The target is the HPt domain-containing protein from *Magnetofaba australis*, met here by a 68-residue minibinder.

Target sequence: MQFFDFEDFAMSDIERANIEARIDEEVARDLLGAVGRRVFEDLLGRFEQSVDEGVAEIEQMAHEARWRDCAARLHRMAGGAEQFGMVAMAARARELDHQTHDGSAWSILAPELAALKHGADDDLKTLRALASLLAPQ

Starting binder sequence: SEFVRLLRELREETDPEGAREIFEELRDLAAALEDDFGELLIPVLAEEFAEIIERLARRRRRRRRRRR

A model of the two together, with the target as the first chain:
């Protein structure tokens, strides 16, 4: 028996449940199968950069009170996340998109953006791990 | 999804004209999405696509037909 630590089993079950709540694995598998692992990982890296840049852009536009521009950027980010199967990120970005249309204080938006970026970073690591498991080189 | 289908077709295509047609369809579809994925797709595929096109075009034309 290679793994007999009950803590490892419990962490694996909790980790699996979290992944299922955040990522539509079938969507990710379909994209991975269509483009192959190398292209899939390149797309993930570019999306990671797009999220980093998008959060920074939203922060700047929020300081300028350009709330409709913030909402538009969040809308595009949500669409992008959905194509990777990042359903929790997409739903969260859409919620922020709607809230920003109604006018939001920066004090409310800032922690939500930070949480969005943190969740996105975690999900991208999950998708890279999934690609390694399903399409080993 | 239509993206996944076209991406799969592009990966399997070996005719340079067919690959260009699929790439053009993907580019048009990407523009219609107006989202981050659509904007990311074309640069990523450009390298893969350009390598395929260059390889197939060289084999088909330059190596076999010496003109001037």
């Amino acid at each position: 028996m290679q793994f007999f630590d009950f803590e490892d089993f419990a962490m694996s079950d909790i980790e699996r449940a979290n992944i299922e709540a955040r990522i539509d694995e079938e969507v990710a598998r379909d994209l991975l199968g269509a483009v192959g692992r190398r292209v899939f990982e390149d797309l993930l890296g570019r999306f990671e950069q797009s999220v980093d840049e998008g959060v920074a852009e939203i922060e700047q536009m929020a300081h300028e009170a350009r709330w409709r521009d913030c909402a538009a950027r969040l809308h595009r980010m949500a669409g992008g996340a959905e194509q990777f199967g990042m359903v929790a990120m997409a739903a969260r970005a859409r919620e922020l998109d709607h809230q920003t249309h109604d006018g939001s204080a920066w004090s409310i938006l800032a922690p939500e953006l930070a949480a969005l970026k943190h969740g996105a970073d975690d999900d991208l690591k999950t998708l890279r791990a999934l690609a390694s498991l399903l399409a080993p080189q | 999804s239509e993206f996944v289908r076209l991406l799969r077709e592009l990966r399997e295509e070996t005719d340079p004209e067919g690959a260009r047609e699929i790439f053009e369809e993907l580019r048009d579809l990407a523009a219609a999405l107006e989202d981050d994925f659509g904007e990311l797709l074309i640069p990523v595929l450009a390298e893969e696509f350009a390598e395929i096109i260059e390889r197939l075009a060289r084999r088909r034309r330059r190596r076999r037909r010496r003109r001037r």

No laboratory measurements stand behind what follows: the structures and the effects on binding are all computational predictions.

The first mutant has alanine in place of Arg60, a residue in the arginine-rich tail that ends the binder's third helix. The substitution is predicted to leave binding about unchanged, so the starting design remains the working design. Arg60 holds no lasting contact with the target in the model, and neither does the alanine. Removing a long, positively charged side chain probably matters little where that side chain has no partner.

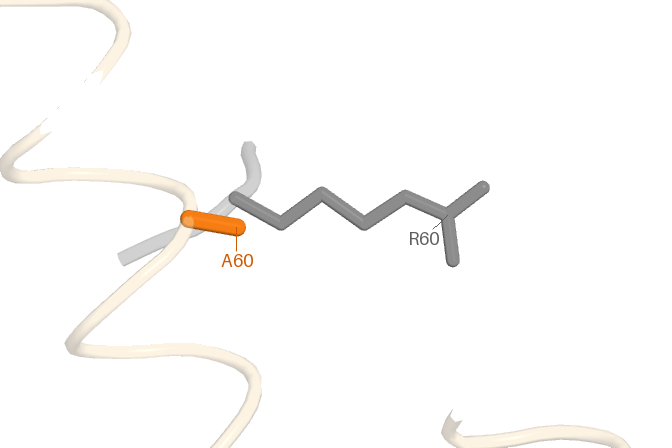
Close-up of alanine (orange) in place of the binder's Arg60 (gray), with no target residue, which would be blue, close enough to be drawn. Each close-up shows one of several predicted models, with close polar atoms joined by dashes; some don't hold up in repeat predictions, and the text doesn't count them.

Isoleucine in place of Val4, on the binder's first helix, is predicted to improve binding, and this mutant becomes the working design. Val4 rests against the target's Asp30 alone. Ile4 keeps that contact and also reaches the target's Leu31 and Ala34. The likely reason is size: one more carbon lets a nonpolar side chain cover more of the nonpolar surface that Leu31 and Ala34 offer.

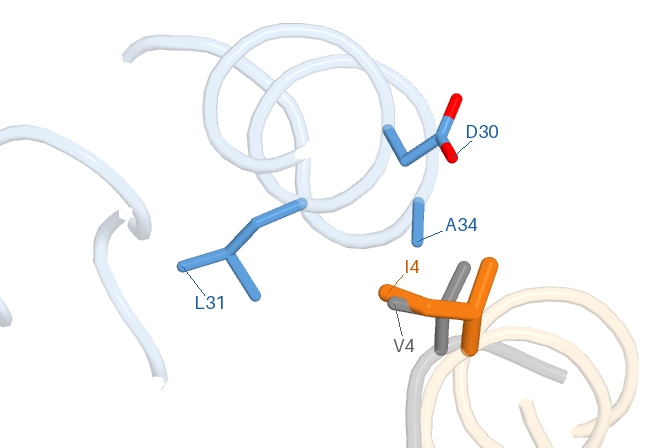
Close-up of isoleucine in place of the binder's Val4, with the target's Asp30, Leu31 and Ala34.

With aspartate in place of Glu51, on the third helix, predicted binding stays about level, and the substitution is not carried forward. Glu51 is only in marginal contact with the target's Arg38, whereas Asp51 is modelled in a salt bridge with it. Both side chains carry a negative charge that suits an arginine. The added salt bridge brings no visible gain in the prediction, and the contacts do not show why.

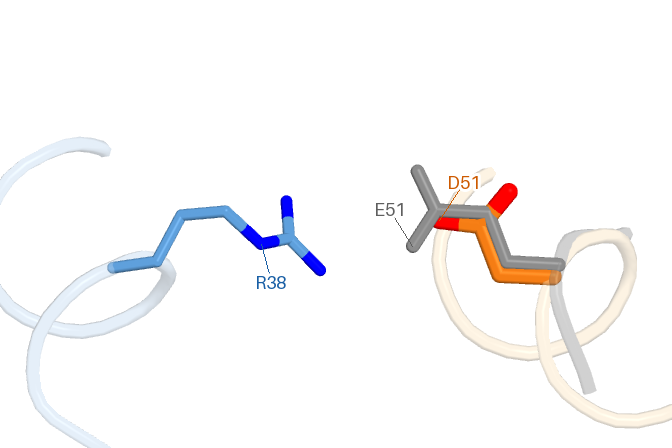
Close-up of aspartate in place of the binder's Glu51, with the target's Arg38.

The next mutant pairs two substitutions, asparagine in place of Ile4 and aspartate in place of Glu48, and together they are predicted to impair binding. The working design stays as it was. Asn4 still lies against the target's Asp30, Leu31 and Ala34 and gains a hydrogen bond to Asp30, while the binder's Arg8 gains one to the backbone of Asp30. On the third helix, Glu48 forms a salt bridge with the target's Arg38 and lies against Val39; Asp48 keeps the first contact and loses the second. A polar side chain may suit the nonpolar neighbours of position 4 less well than isoleucine does, but the two changes cannot be told apart here.

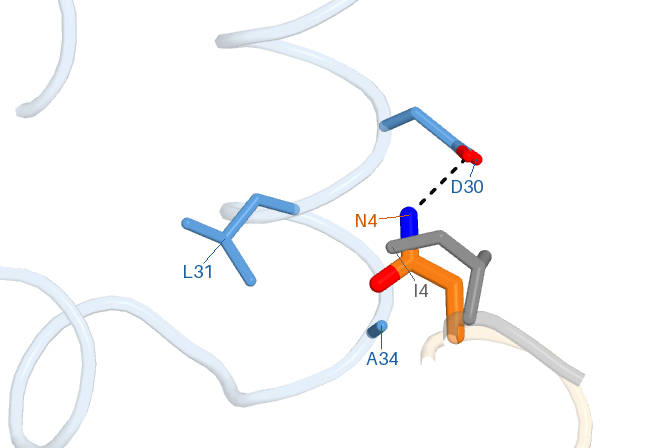
Close-up of asparagine in place of the binder's Ile4, with the target's Asp30, Leu31 and Ala34.

Threonine in place of Asp35, in the loop just before the third helix, is predicted to impair binding severely, and it is set aside. In the working design Asp35 nestles against the target's Arg76 and Gly79. With threonine there, the model no longer settles on a reliable placement, so no contacts can be compared. Threonine is close to aspartate in size but branched and uncharged, which suggests that this spot tolerates little change in the character of its side chain.

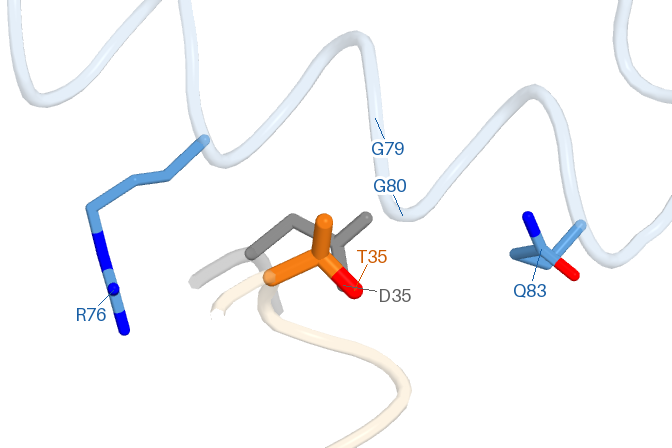
Close-up of threonine in place of the binder's Asp35, with the target's Arg76, Gly79, Gly80 and Gln83.

Serine in place of Asp35, combined with histidine in place of Glu51, is also predicted to impair binding by a wide margin. The working design is unchanged. Ser35 keeps its contact with the target's Gly79 but loses Arg76, and His51 has no lasting contact where Glu51 had a marginal one with Arg38. Serine is shorter than aspartate and probably fills the space beside Arg76 less well. Because the substitutions come together, the share of each in the loss stays open.

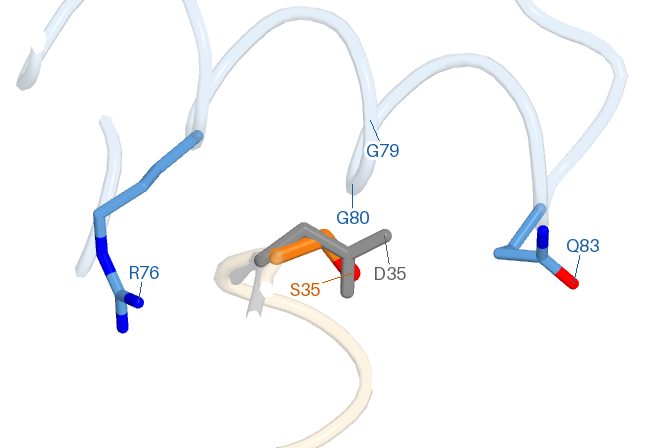
Close-up of serine in place of the binder's Asp35, with the target's Arg76, Gly79, Gly80 and Gln83.

Tryptophan in place of Phe37, near the start of the third helix, is predicted to impair binding, and Phe37 stays. The phenylalanine lies against the target's Leu31, Gln83 and Phe84. Trp37 keeps all three and adds Leu43, yet its neighbours pay: the binder's Asp36 loses its contact with the target's Phe47, and Leu41 loses Leu43. The larger ring system may be crowding a site that phenylalanine already fills.

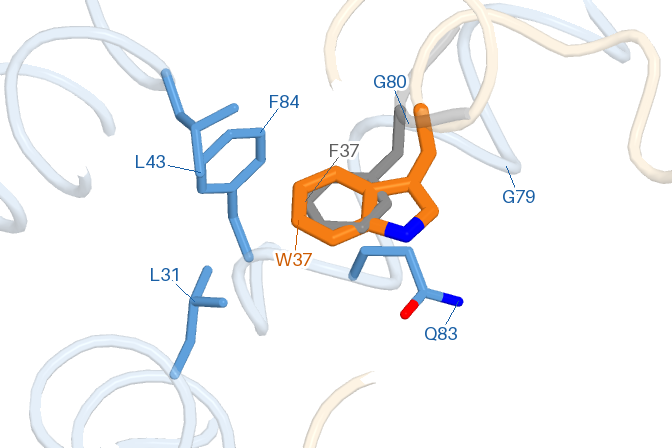
Close-up of tryptophan in place of the binder's Phe37, with the target's Leu31, Leu43, Gly79, Gly80, Gln83 and Phe84.

Proline in place of Glu39, on the third helix, is predicted to make little difference to binding, and the working design keeps its glutamate. Glu39 forms a salt bridge with the target's Arg76; Pro39 has no charge to offer and makes no lasting contact. Elsewhere, the binder's Val44 gains a contact with the target's Val39, and Asp36 loses one with Phe47. On this evidence the salt bridge from position 39 contributes little to predicted binding, perhaps because Arg76 has other partners on the binder.

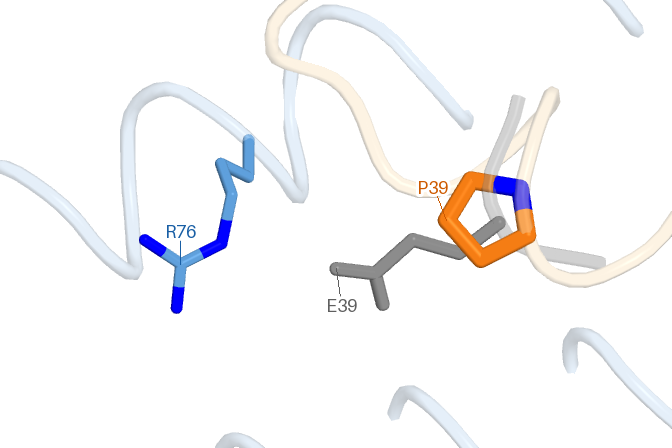
Close-up of proline in place of the binder's Glu39, with the target's Arg76.

Another double mutant has tryptophan in place of Arg11, on the first helix, and tyrosine in place of Asp36, at the start of the third. It is predicted to impair binding severely and is not kept. In the working design, Arg11 hydrogen-bonds to the backbone of the target's Gly33 and Ala34 and lies against Val35. Asp36 forms a salt bridge with Arg73, a hydrogen bond to Ser50, a backbone-to-backbone hydrogen bond with Arg76, and contacts with Phe47 and Arg76. Neither aromatic replacement is placed reliably. Both lack the charge of the residue they replace, a plausible cause, though the pair does not show which loss weighs more.

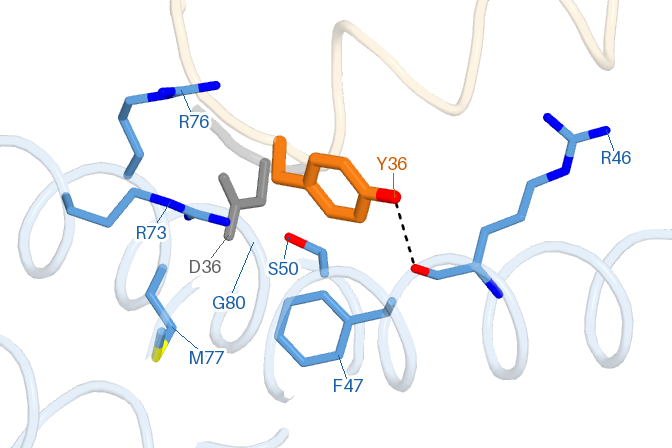
Close-up of tyrosine in place of the binder's Asp36, with the target's Arg46, Phe47, Ser50, Arg73, Arg76, Met77 and Gly80.

Lysine in place of Leu7, on the first helix, is predicted to impair binding, so Leu7 is retained. The leucine lies against the target's Ala34 and Val35, which Lys7 only grazes. Around it, Ile4 loses Asp30 and Leu31, and Arg8 loses Ala34. New contacts from the binder's Phe3 to Val35, Phe37 to Leu43 and Leu40 to Ser50 do not make up for this in the prediction. A charged side chain is probably a poor match for two small nonpolar residues.

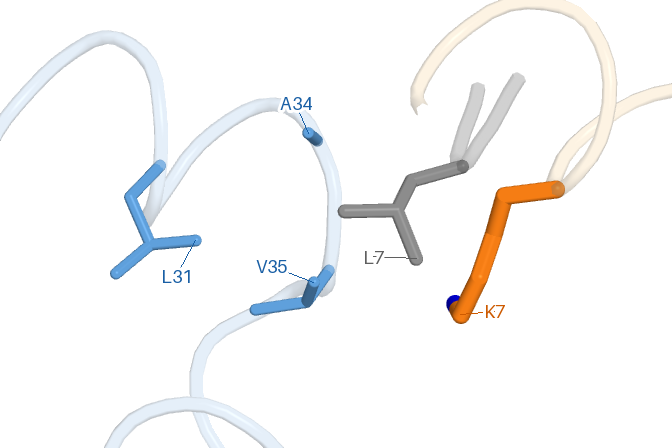
Close-up of lysine in place of the binder's Leu7, with the target's Leu31, Ala34 and Val35.

Lysine in place of Asp35 is predicted to impair binding severely, and the aspartate stays in the loop. Its contacts with the target's Arg76 and Gly79 have no dependable counterpart in the mutant, whose lysine is not placed with confidence. The likeliest objection is charge, since lysine brings a positive group towards the positively charged Arg76.

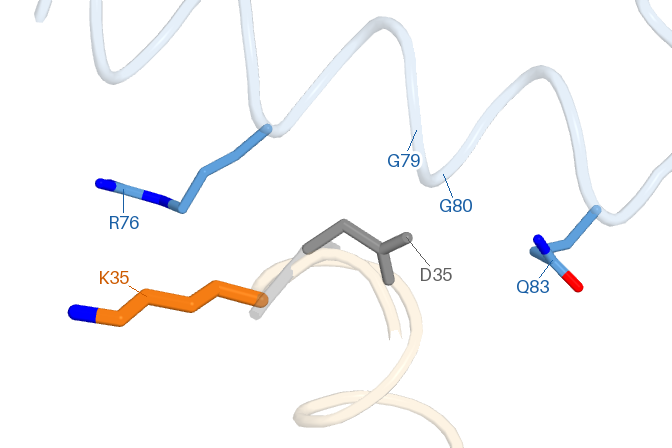
Close-up of lysine in place of the binder's Asp35, with the target's Arg76, Gly79, Gly80 and Gln83.

Tyrosine in place of Leu40, on the third helix, is predicted to impair binding, and the working design stands. Leu40 lies against the target's Arg46 and Phe47. Tyr40 keeps Arg46, gives up Phe47 and touches Ser50 instead. The bulk of the aromatic ring, with its polar hydroxyl group, may fit this position less well than a compact nonpolar side chain.

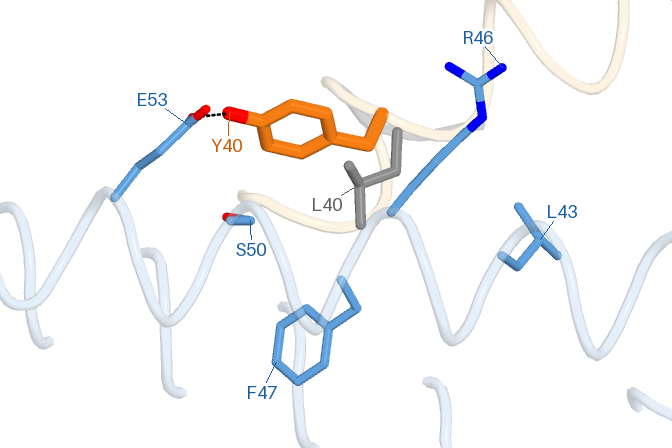
Close-up of tyrosine in place of the binder's Leu40, with the target's Leu43, Arg46, Phe47, Ser50 and Glu53.

Alanine in place of Asp36, this time as a single substitution, is predicted to impair binding by a large margin. The aspartate is therefore kept, with its salt bridge to the target's Arg73 and its hydrogen bond to Ser50. Alanine can form neither through its side chain, and the model finds no trustworthy placement for it. The loss of the negative charge is the simplest explanation.

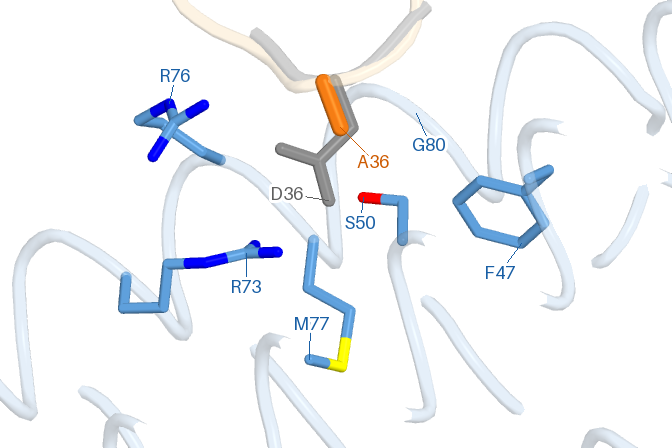
Close-up of alanine in place of the binder's Asp36, with the target's Phe47, Ser50, Arg73, Arg76, Met77 and Gly80.

Methionine in place of Asp36 is likewise predicted to impair binding severely, and it goes no further. Methionine is much larger than alanine but just as uncharged, and its position at the interface is again unreliable in the model. Restoring bulk without charge does not rescue the site, which fits the view that the target's Arg73 calls for a negative partner here.

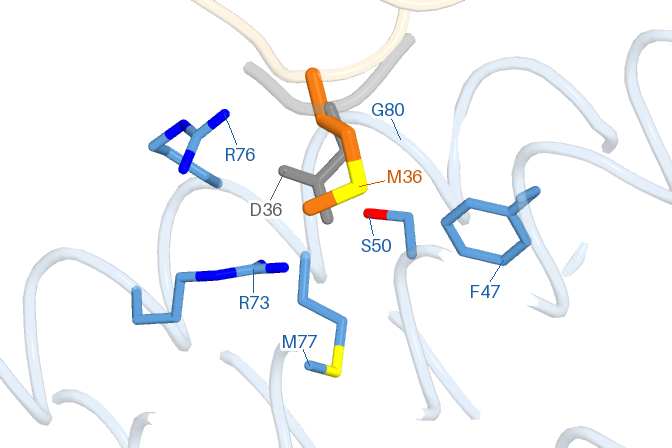
Close-up of methionine in place of the binder's Asp36, with the target's Phe47, Ser50, Arg73, Arg76, Met77 and Gly80.

Asparagine in place of Asp35, together with tyrosine in place of Phe49 on the third helix, is predicted to improve binding. Both substitutions enter the working design. Asn35 lies against the target's Arg76 and Gly79 just as the aspartate does, and position 49 has no lasting contact with the target before or after. The one listed gain is at the binder's Phe37, which now also touches Gly80. Asparagine nearly matches aspartate in size and shape, which may be why the loop contacts survive, but the contacts do not reveal which substitution brings the improvement.

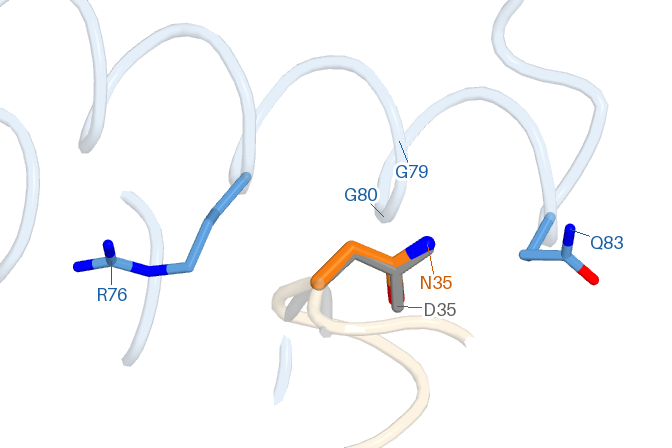
Close-up of asparagine in place of the binder's Asp35, with the target's Arg76, Gly79, Gly80 and Gln83.

Glutamate in place of Ile4, paired with serine in place of Asn35, is predicted to impair binding severely, and neither is adopted. Glu4 retains only Ala34 of the three target residues that Ile4 reaches, and Ser35 merely brushes Arg76, Gly79 and Gly80. The binder's Leu7 and Arg8 both lose Ala34, and Arg11 loses its packing on Val35 while gaining a hydrogen bond to that residue's backbone. Phe3 gains Val35 and Phe37 gains Leu43. Placing a negative glutamate near the target's negative Asp30 is probably unfavorable, though the serine may account for part or most of the damage.

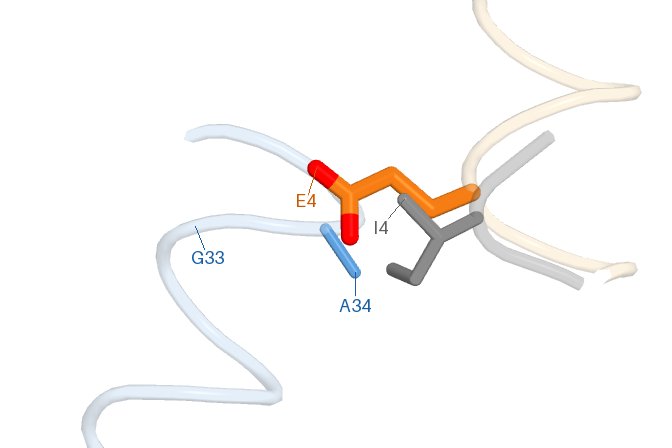
Close-up of glutamate in place of the binder's Ile4, with the target's Gly33 and Ala34.

Serine in place of Leu41 and leucine in place of Val44, both on the third helix, are together predicted to impair binding. The working design keeps the original pair. Leu41 lies against the target's Leu43, which Ser41 hardly reaches. Leu44 holds on to Val44's contacts with Leu43 and Arg46 and adds Asp42. Elsewhere, Arg11 gains a hydrogen bond to the backbone of Val35, and Phe37 loses Gly80. The small, polar serine is a natural suspect beside a leucine, but the pairing leaves this unproven.

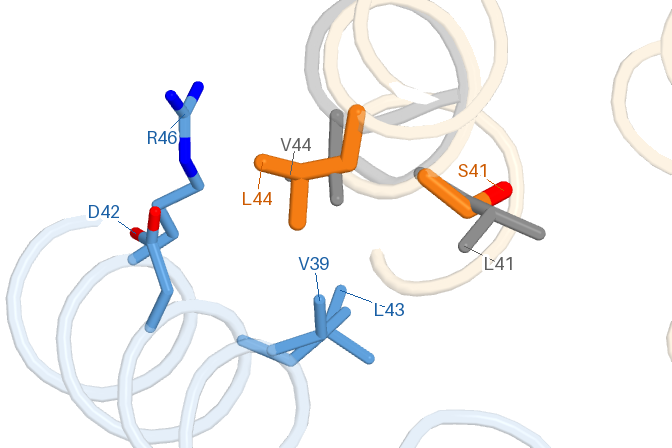
Close-up of serine in place of the binder's Leu41 and leucine in place of its Val44, with the target's Val39, Asp42, Leu43 and Arg46.

Aspartate in place of Glu34 and glutamine in place of Asn35, neighbours in the loop, are predicted to impair binding severely when combined. Both are dropped. Glu34 has only a slight contact with the target's Arg76, while Asn35 lies against Arg76 and Gly79; in the mutant neither position is modelled reliably. Glutamine has the same amide group as asparagine on a longer side chain, so length may be the problem, but the change at Glu34 cannot be excluded.

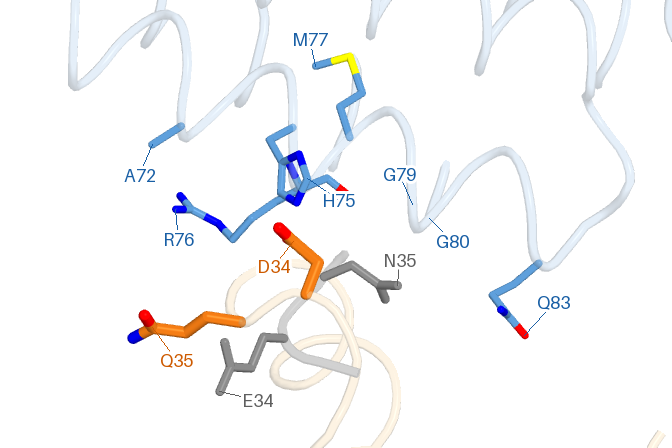
Close-up of glutamine in place of the binder's Asn35 and aspartate in place of its Glu34, with the target's Ala72, His75, Arg76, Met77, Gly79, Gly80 and Gln83.

Valine in place of Leu40, on the third helix, is predicted to improve binding, and it joins the working design. Leu40 touches the target's Arg46 and Phe47; Val40 touches only Arg46. The contacts therefore do not explain the gain. Valine is smaller than leucine and equally nonpolar, so a less crowded fit is possible, but that remains a guess.

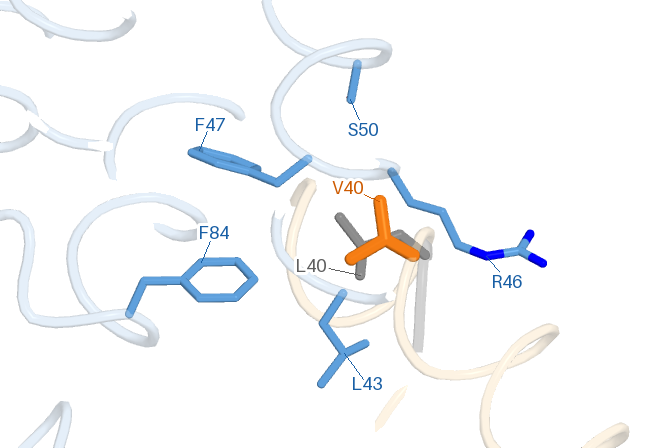
Close-up of valine in place of the binder's Leu40, with the target's Leu43, Arg46, Phe47, Ser50 and Phe84.

This mutant is the overall best, and its binding is predicted to be far better than that of the starting design. It carries isoleucine at position 4, asparagine at 35, valine at 40 and tyrosine at 49, and its interface is modelled with confidence.

Final binder sequence: SEFIRLLRELREETDPEGAREIFEELRDLAAALENDFGEVLIPVLAEEYAEIIERLARRRRRRRRRRR

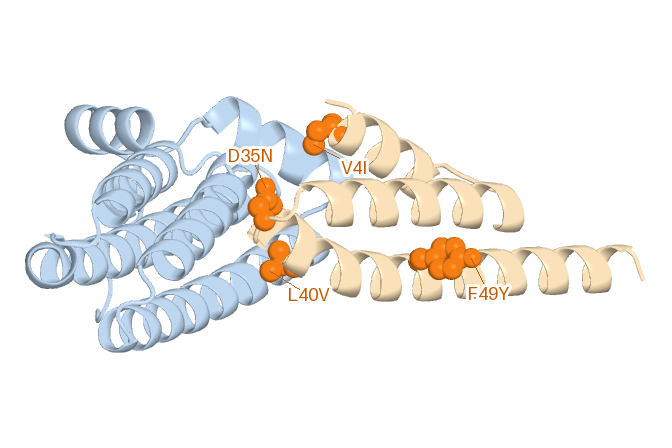
The whole final complex, with the target in pale blue, the binder in pale orange and the side chains that differ from the starting design as orange spheres.

Taken together, the predictions favor a binder that meets this target with two helices and the loop leading into the second of them. On the first helix, positions 4 and 7 call for nonpolar side chains against the target's Leu31, Ala34 and Val35. Isoleucine does better than valine at 4, and lysine at 7 is unfavorable. Polar or charged residues at 4 appear only in losing pairs, so the case against them is suggestive. Arg11 reaches the backbone of Gly33 and Ala34 and is best kept, although its only replacement is tested alongside a change at Asp36.

Position 35 is the most exacting about shape. Aspartate and asparagine are both accommodated beside Arg76 and Gly79, while threonine and lysine each fail alone, and serine and glutamine fail in combinations. Position 36 needs aspartate, whose negative charge meets Arg73 and Arg76; alanine and methionine each cost a great deal of predicted binding.

Further along the third helix, phenylalanine suits position 37 better than tryptophan, and position 40 favors valine over leucine and leucine over tyrosine. Nonpolar residues at 41 and 44 face Leu43, and the one double change there is unfavorable. Negative residues at 48 and 51 suit Arg38, but swapping glutamate for aspartate at 51 changes little, and the salt bridge from Glu39 to Arg76 appears dispensable. The predictions advise against putting charge on the nonpolar patch, removing the charge at 36, or enlarging side chains at 37 and 40. They also caution against counting contacts: several substitutions that add them gain nothing, and valine at 40 improves predicted binding with fewer.